Minibinder designs against a PaaI family thioesterase

The target was a PaaI family thioesterase from Bacteroidota.

Target sequence: MKKIYKPFEGHPDYQCFGCSPSNPIGLNLHFYEDDEYVMADWETKSEYQGFVNVLHGGIQSTLMDEIAAWCVSIKIGTSGVTQELNVKYLKPVRTDGQTIKLRAKLINMVKNIAYIEAELINANGDVCAKGELKYFTYPEPIAKKRLLYPGKEAFYKPSVYLKK

Starting binder sequence: RFLVELSEEEEVELVEAIIKEGKKDMVRQLAAYYVELPDARESFKKYSKESKKKIVKRAKEVAPDDEKVKELEKLAQ

In silico complex, binder last:
Amino acid sequence: MKKIYKPFEGHPDYQCFGCSPSNPIGLNLHFYEDDEYVMADWETKSEYQGFVNVLHGGIQSTLMDEIAAWCVSIKIGTSGVTQELNVKYLKPVRTDGQTIKLRAKLINMVKNIAYIEAELINANGDVCAKGELKYFTYPEPIAKKRLLYPGKEAFYKPSVYLKK
Amino acid sequence: RFLVELSEEEEVELVEAIIKEGKKDMVRQLAAYYVELPDARESFKKYSKESKKKIVKRAKEVAPDDEKVKELEKLAQ
């Protein structure tokens, strides 16, 4: 298991809903990896309910979309945009403070498209939702200029924006 | 998670530098970027005739038979 850092942590404009720790209404995902997966643990809160005590399906989709983007950054070494996300909701997730697990893996690359599978797993180990993503990857030099992709190395050290 | 606006001049300079390094796979990726992404496609269509001709000419020199380069040439017309 290898910790993944947030390269933009501390940057004043970094307010990503999925991953920024400075977004007061955000999901604040934290990531780690092994050879196959990018993973995250996420604590449910009642503020994210759809039906009372049930995690909103749109929040589940957002969690999977976000971890898939991190899978592209880490396993491929570029950035891009989600072209398509298909989600199957298999089991309700309670917003009872339980910690759920997200994991995503790269299935293959076809030209510029990364095919990614994501899973959302409850505290009991049940797969509660599955996502299939087509992620359009930018050529890395364009990603660096247009998306400020910081290079893969930046994900394995503290953010340069955390200066005193 | 940033999206930086580049001027046409800045983007053309970036693209020409990418193509100058000459690898077929990178040129294919670049052509697909302009052909397949709606925002990039619209930006490319609005570039000057001179900029579009430079990009297509250089892409064809590196990867003349690539399907996405051929699509990019049609888009440049």

All structures and changes in binding described here were predicted by computation, and none was measured.

Once p.Lys68Ala was introduced into the starting design, the binder was predicted to hold the target more tightly. Position 68, in the binder's fifth helix, made no lasting contact with the target as either lysine or alanine, so the contacts did not explain the gain. This design became the current lead.

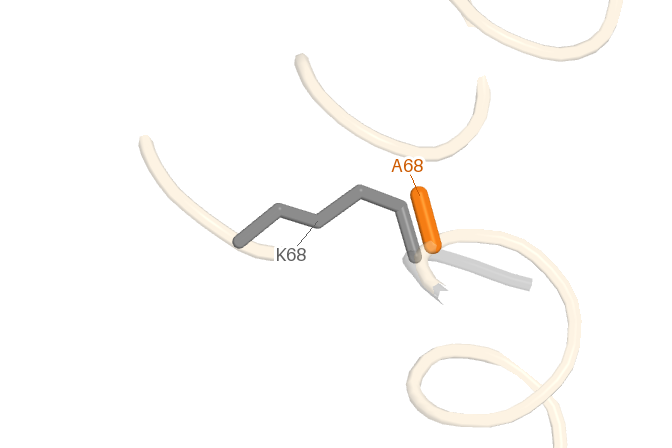
The binder's p.Lys68Ala site, with the old side chain gray and the new one orange; target residues, blue in close-ups, are too distant to appear. Throughout, dashed lines are the polar contacts of just the one model drawn; the text follows the consensus of the predictions, so the two can differ.

The takeaway for p.Phe2Glu, p.Leu6Glu and p.Ile18Val together was that predicted binding deteriorated sharply. In the binder's N-terminal loop, Phe2 had nestled against target Phe8, His11 and Leu148, whereas glutamate found no steady partner. Binder position 6 traded packing against target Arg146 for packing and a salt bridge with Lys145. In the first helix, Val18 still reached target Pro141 but no longer Ile142. Binder Val4 also lost its hydrogen bonds to target Arg146, and binder Arg1 its salt bridge to target Glu66. The loop had probably loosened, though no single mutation could be blamed, and the current lead was kept.

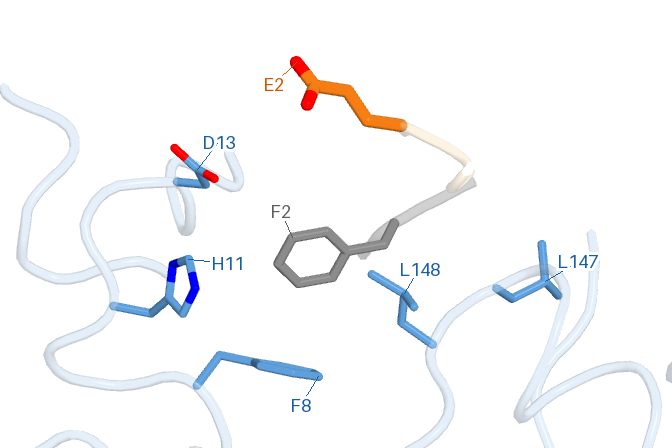
The p.Phe2Glu mutation, with target Phe8, His11, Asp13 and Leu148.

With p.Phe2Tyr, the modelled complex seemed more loosely bound than the current lead. Tyrosine kept the contact with target Leu148 but lay against Asp13 in place of Phe8 and His11. The added hydroxyl may have been awkward to accommodate at a site suited to a plain aromatic ring. The mutation was dropped.

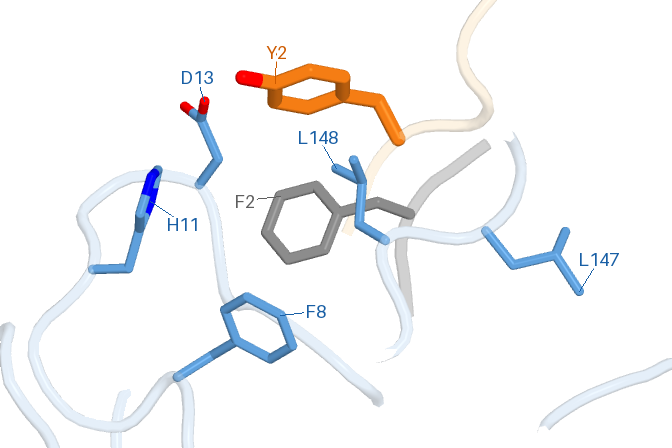
The p.Phe2Tyr mutation, with target Phe8, His11, Asp13 and Leu148.

The mutation p.Gln29Ile, in the binder's second helix, amounted to a downgrade in predicted binding. Both residues made a backbone hydrogen bond to target Asn112 and rested against target Pro139, so the contacts left the loss unexplained. Isoleucine branches close to the backbone and may have sat less comfortably in the helix. The binder kept Gln29.

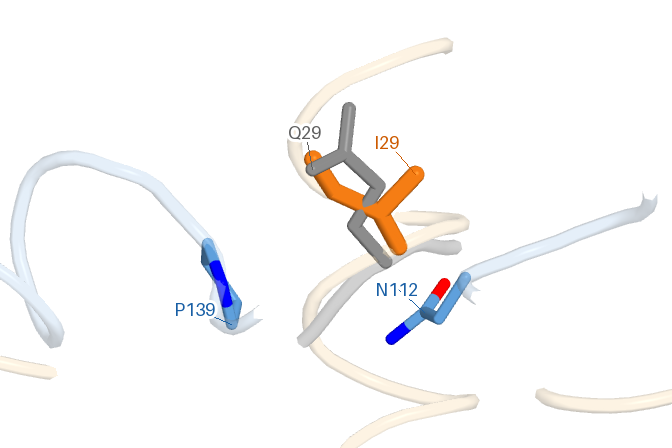
The p.Gln29Ile mutation, with target Asn112 and Pro139.

Once p.Leu14Trp was made in the first helix, the binder was expected to hold the target far more loosely. Leucine had touched both Ile142 and Lys145 on a target helix, while tryptophan touched only Lys145. Binder Leu6 picked up a contact with that lysine, but binder Tyr33 lost its hydrogen bond to target Arg146. The indole ring was probably too bulky for the space that leucine filled, and the current lead stayed.

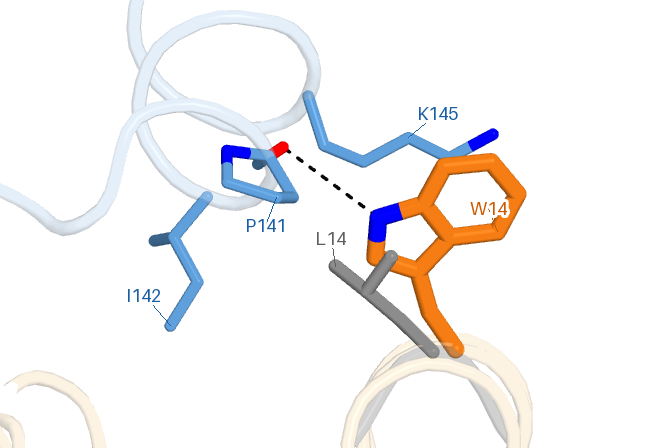
The p.Leu14Trp mutation, with target Pro141, Ile142 and Lys145.

For p.Arg1His, p.Glu11Asp and p.Arg28Lys together, the upshot was that computed binding deteriorated. At the binder's N-terminus, histidine replaced the salt bridge to target Glu66 with a hydrogen bond and leaned on target Tyr14, Cys16 and Cys19. Binder Asp11, in the first helix, preserved the salt bridge to target Arg146, and position 28, in the second, had no stable contact before or after. Binder Val4 lost a hydrogen bond to target Arg146. The cost could not be assigned to any one mutation, and all were discarded.

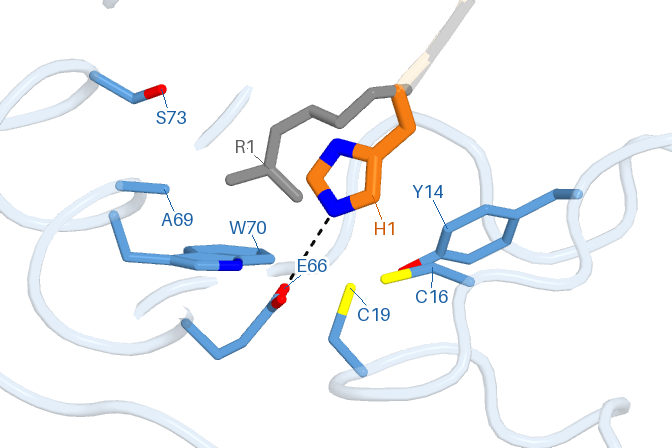
The p.Arg1His mutation, with target Tyr14, Cys16, Cys19 and Glu66.

With p.Leu37Ile, in the loop after the binder's second helix, the predicted complex appeared more loosely bound. Both isomers lay against target Phe136 and Tyr138, and binder Arg1 even gained a hydrogen bond to target Tyr135. The contacts gave no clear reason for the loss, though leucine's shape may have matched the two rings better. Leucine was retained.

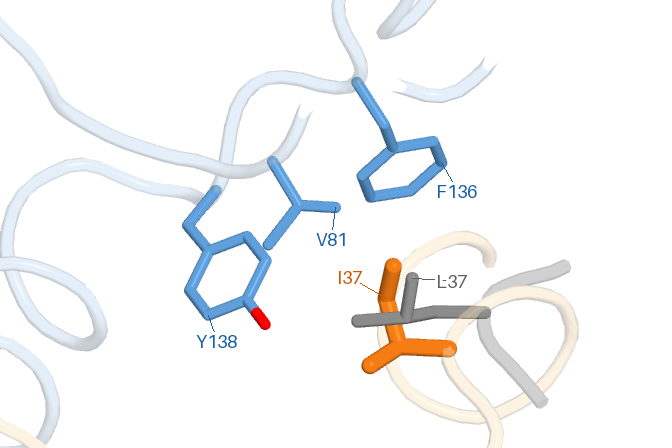
The p.Leu37Ile mutation, with target Val81, Phe136 and Tyr138.

The mutation p.Arg58Leu counted as an upgrade to predicted binding. Neither residue at this position in the binder's fourth helix engaged the target steadily, and binder Arg1 lost its salt bridge to target Glu66, so the contacts did not account for the improvement. An indirect effect on the binder's fold was possible. This design, which also carried p.Lys68Ala, became the current lead.

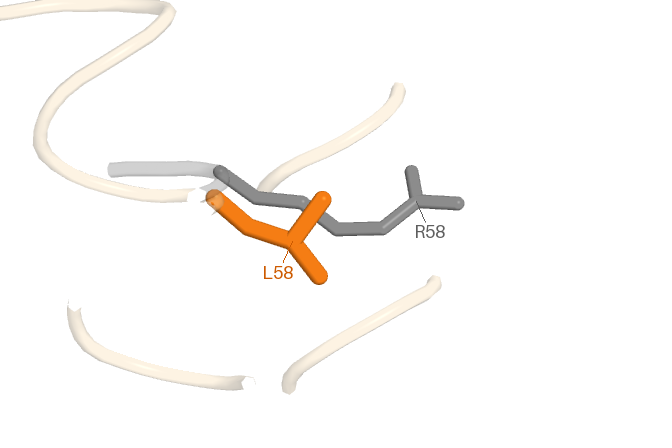
The p.Arg58Leu mutation, with no target residue near enough to be drawn.

Once p.Phe2Asn, p.Val4Tyr and p.Met26Ile were combined, the binder was predicted to bind much more weakly. In the current lead, binder Phe2 had sat against target Phe8, His11 and Leu148, while binder Val4 had paired its backbone with that of target Arg146 and touched Leu148. Met26, in the binder's second helix, had covered target Pro139 and Pro141. The mutant could not be placed reliably on the target, so its contacts and the part played by each mutation were unknown. It was set aside.

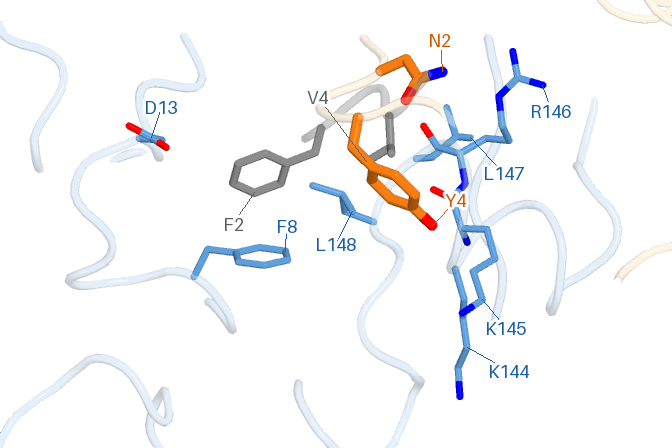
The p.Val4Tyr and p.Phe2Asn mutations, with target Phe8, Asp13, Arg146 and Leu148.

The takeaway for p.Phe2Tyr, now tried with p.Arg58Leu in place, was that predicted binding deteriorated again. This time the ring stayed against target Phe8 and Leu148, and a hydrogen bond replaced the packing with target His11. That polar contact apparently did not make up for the fit of phenylalanine, which remained in the current lead.

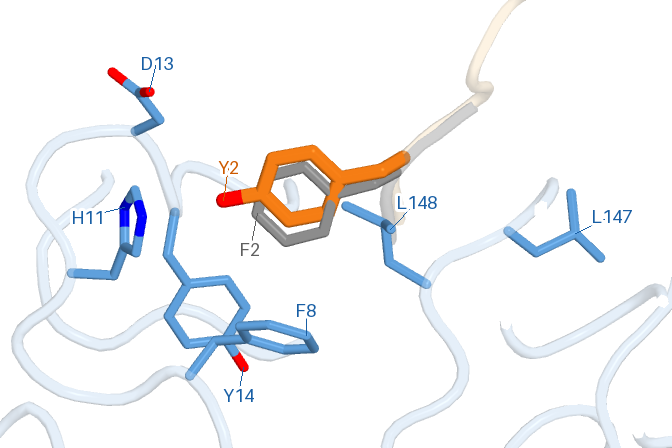
The p.Phe2Tyr mutation, with target Phe8, His11, Tyr14 and Leu148.

With p.Ala32Val, p.Glu36Asp and p.Asp39Glu, the modelled complex seemed more tightly bound. In the binder's second helix, Ala32 had only grazed target Asn112 and Phe136, whereas the larger valine settled against both and against Lys111. One turn along, binder Asp36 kept glutamate's contact with target Phe136 and added a salt bridge to Lys111. In the third helix, Glu39 just brushed target Tyr138, where aspartate had made no regular contact. Fuller packing and the new charge pair were plausible causes, although no mutation was tested alone. All three were carried forward in the current lead.

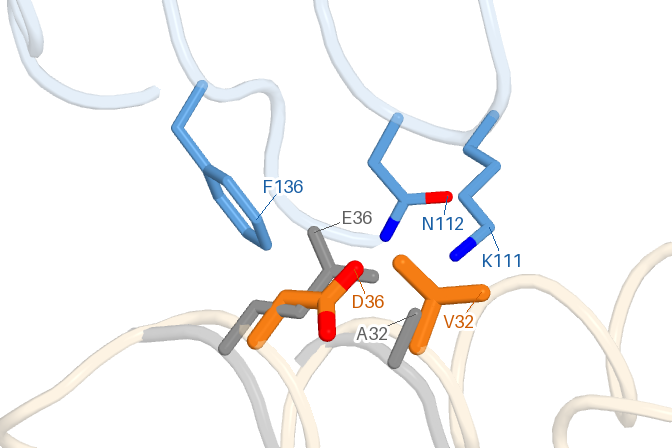
The p.Ala32Val and p.Glu36Asp mutations, with target Lys111, Asn112 and Phe136.

The mutation p.Ile18Phe came out as a downgrade to expected binding. Isoleucine had spanned target Pro141 and Ile142, but phenylalanine met only Pro141. Binder Met26 also slipped off target Pro139, although binder Arg1 regained its salt bridge to target Glu66. The larger ring may have crowded this hydrophobic patch, and it was not kept.

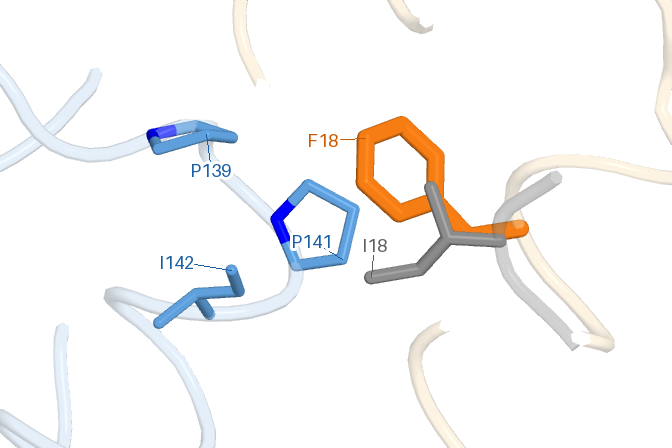
The p.Ile18Phe mutation, with target Pro139, Pro141 and Ile142.

Once p.Gln29His was in place, the binder was computed to hold the target more loosely. Histidine kept glutamine's contacts, added hydrogen bonds to target Asn112 and Thr137, and pressed against target Asn112 and Tyr138. Binder Leu30 also reached target Pro139, but binder Val4 lost a hydrogen bond to target Arg146. The extra local contacts may have come at the expense of the fit elsewhere. The current lead was unchanged.

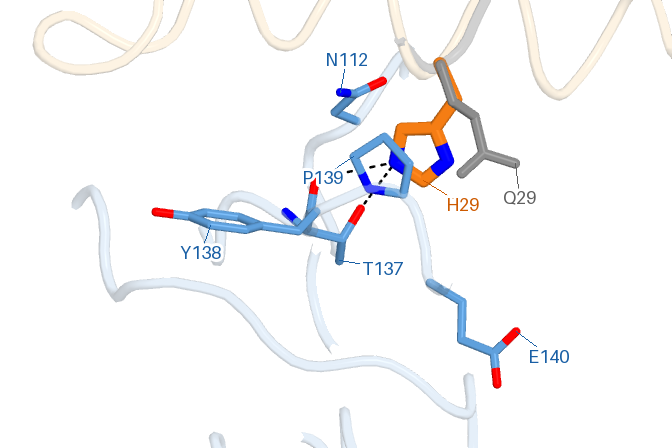
The p.Gln29His mutation, with target Asn112, Thr137, Tyr138 and Pro139.

For p.Ala17Ser, the upshot was that predicted binding held roughly steady. Neither small side chain at this position in the binder's first helix had a persistent contact with the target, which was consistent with the outcome. The current lead kept alanine.

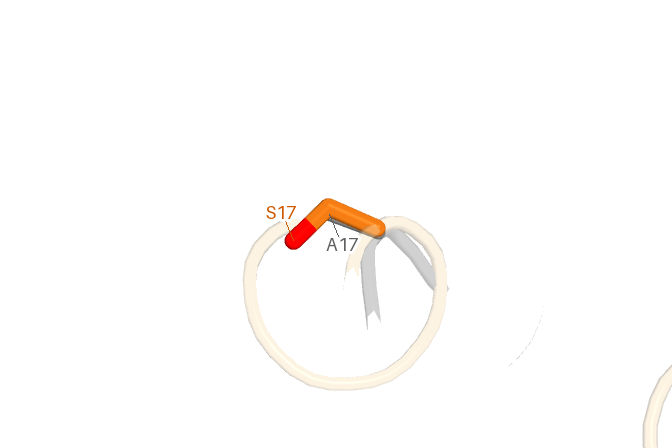
The p.Ala17Ser mutation, with no target residue near enough to be drawn.

With p.Phe2Met, the computed complex looked more loosely bound. Methionine reached the same target residues as phenylalanine, namely Phe8, His11 and Leu148, but binder Val4 lost a hydrogen bond to target Arg146. A flexible chain may have anchored the loop less firmly than a flat, rigid ring. The mutation was left out.

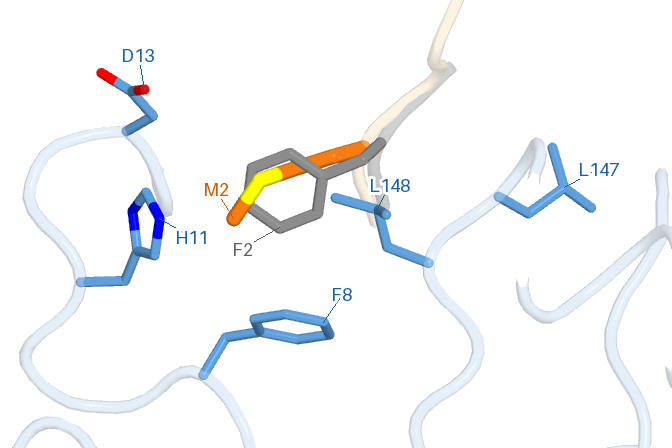
The p.Phe2Met mutation, with target Phe8, His11 and Leu148.

The mutation p.Leu37Ser represented a downgrade in modelled binding. Serine still touched target Phe136 but lost Tyr138, and binder Met26 lost its contact with target Pro139. A small polar side chain probably covered the aromatic pair less well than leucine, and the current lead stood.

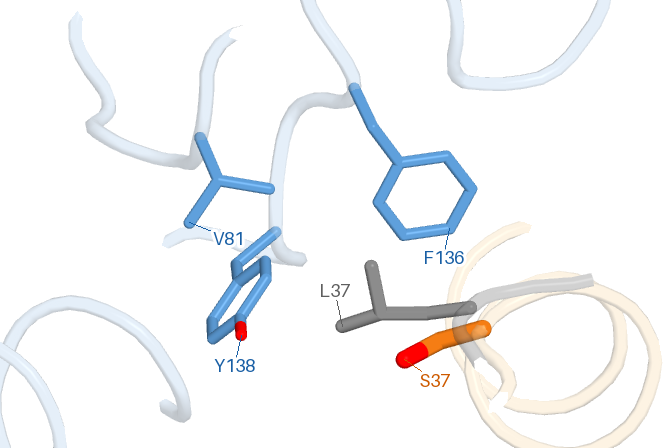
The p.Leu37Ser mutation, with target Val81, Phe136 and Tyr138.

The best design overall carried p.Ala32Val, p.Glu36Asp, p.Asp39Glu, p.Arg58Leu and p.Lys68Ala. It was predicted to bind far better than the starting design, and its interface was modelled with confidence.

Final binder sequence: RFLVELSEEEEVELVEAIIKEGKKDMVRQLAVYYVDLPEARESFKKYSKESKKKIVKLAKEVAPDDEAVKELEKLAQ

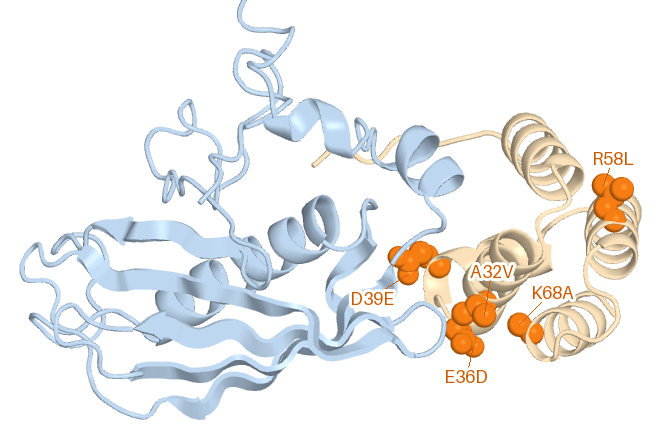
The whole final complex, with the target pale blue, the binder pale orange and the side chains that differ from the start shown as orange spheres.

Taken together, the predictions favored an N-terminal binder loop with phenylalanine at position 2, set against target Phe8, His11 and Leu148. The best design also held target Arg146 through the backbone of binder Val4, the side chain of Leu6 and a salt bridge from Glu11. Medium-sized aliphatic residues, Leu14 and Ile18, were favored opposite target Pro141, Ile142 and Lys145. Binder Met26, Leu30 and Tyr33 completed the hydrophobic cover over the target's Tyr138 to Ile142 stretch, although none was varied alone.

Around target Lys111, Asn112, Phe136 and Tyr138, the predictions preferred binder Gln29 and Leu37, along with the set of a compact hydrophobic Val32 and acidic Asp36 and Glu39. Away from the interface they favored binder Leu58 and Ala68, for reasons the contacts did not reveal. They argued against tyrosine or methionine at binder position 2, tryptophan at 14, phenylalanine at 18, isoleucine or histidine at 29, and isoleucine or serine at 37, and strongly against the combinations that put glutamate or asparagine at position 2.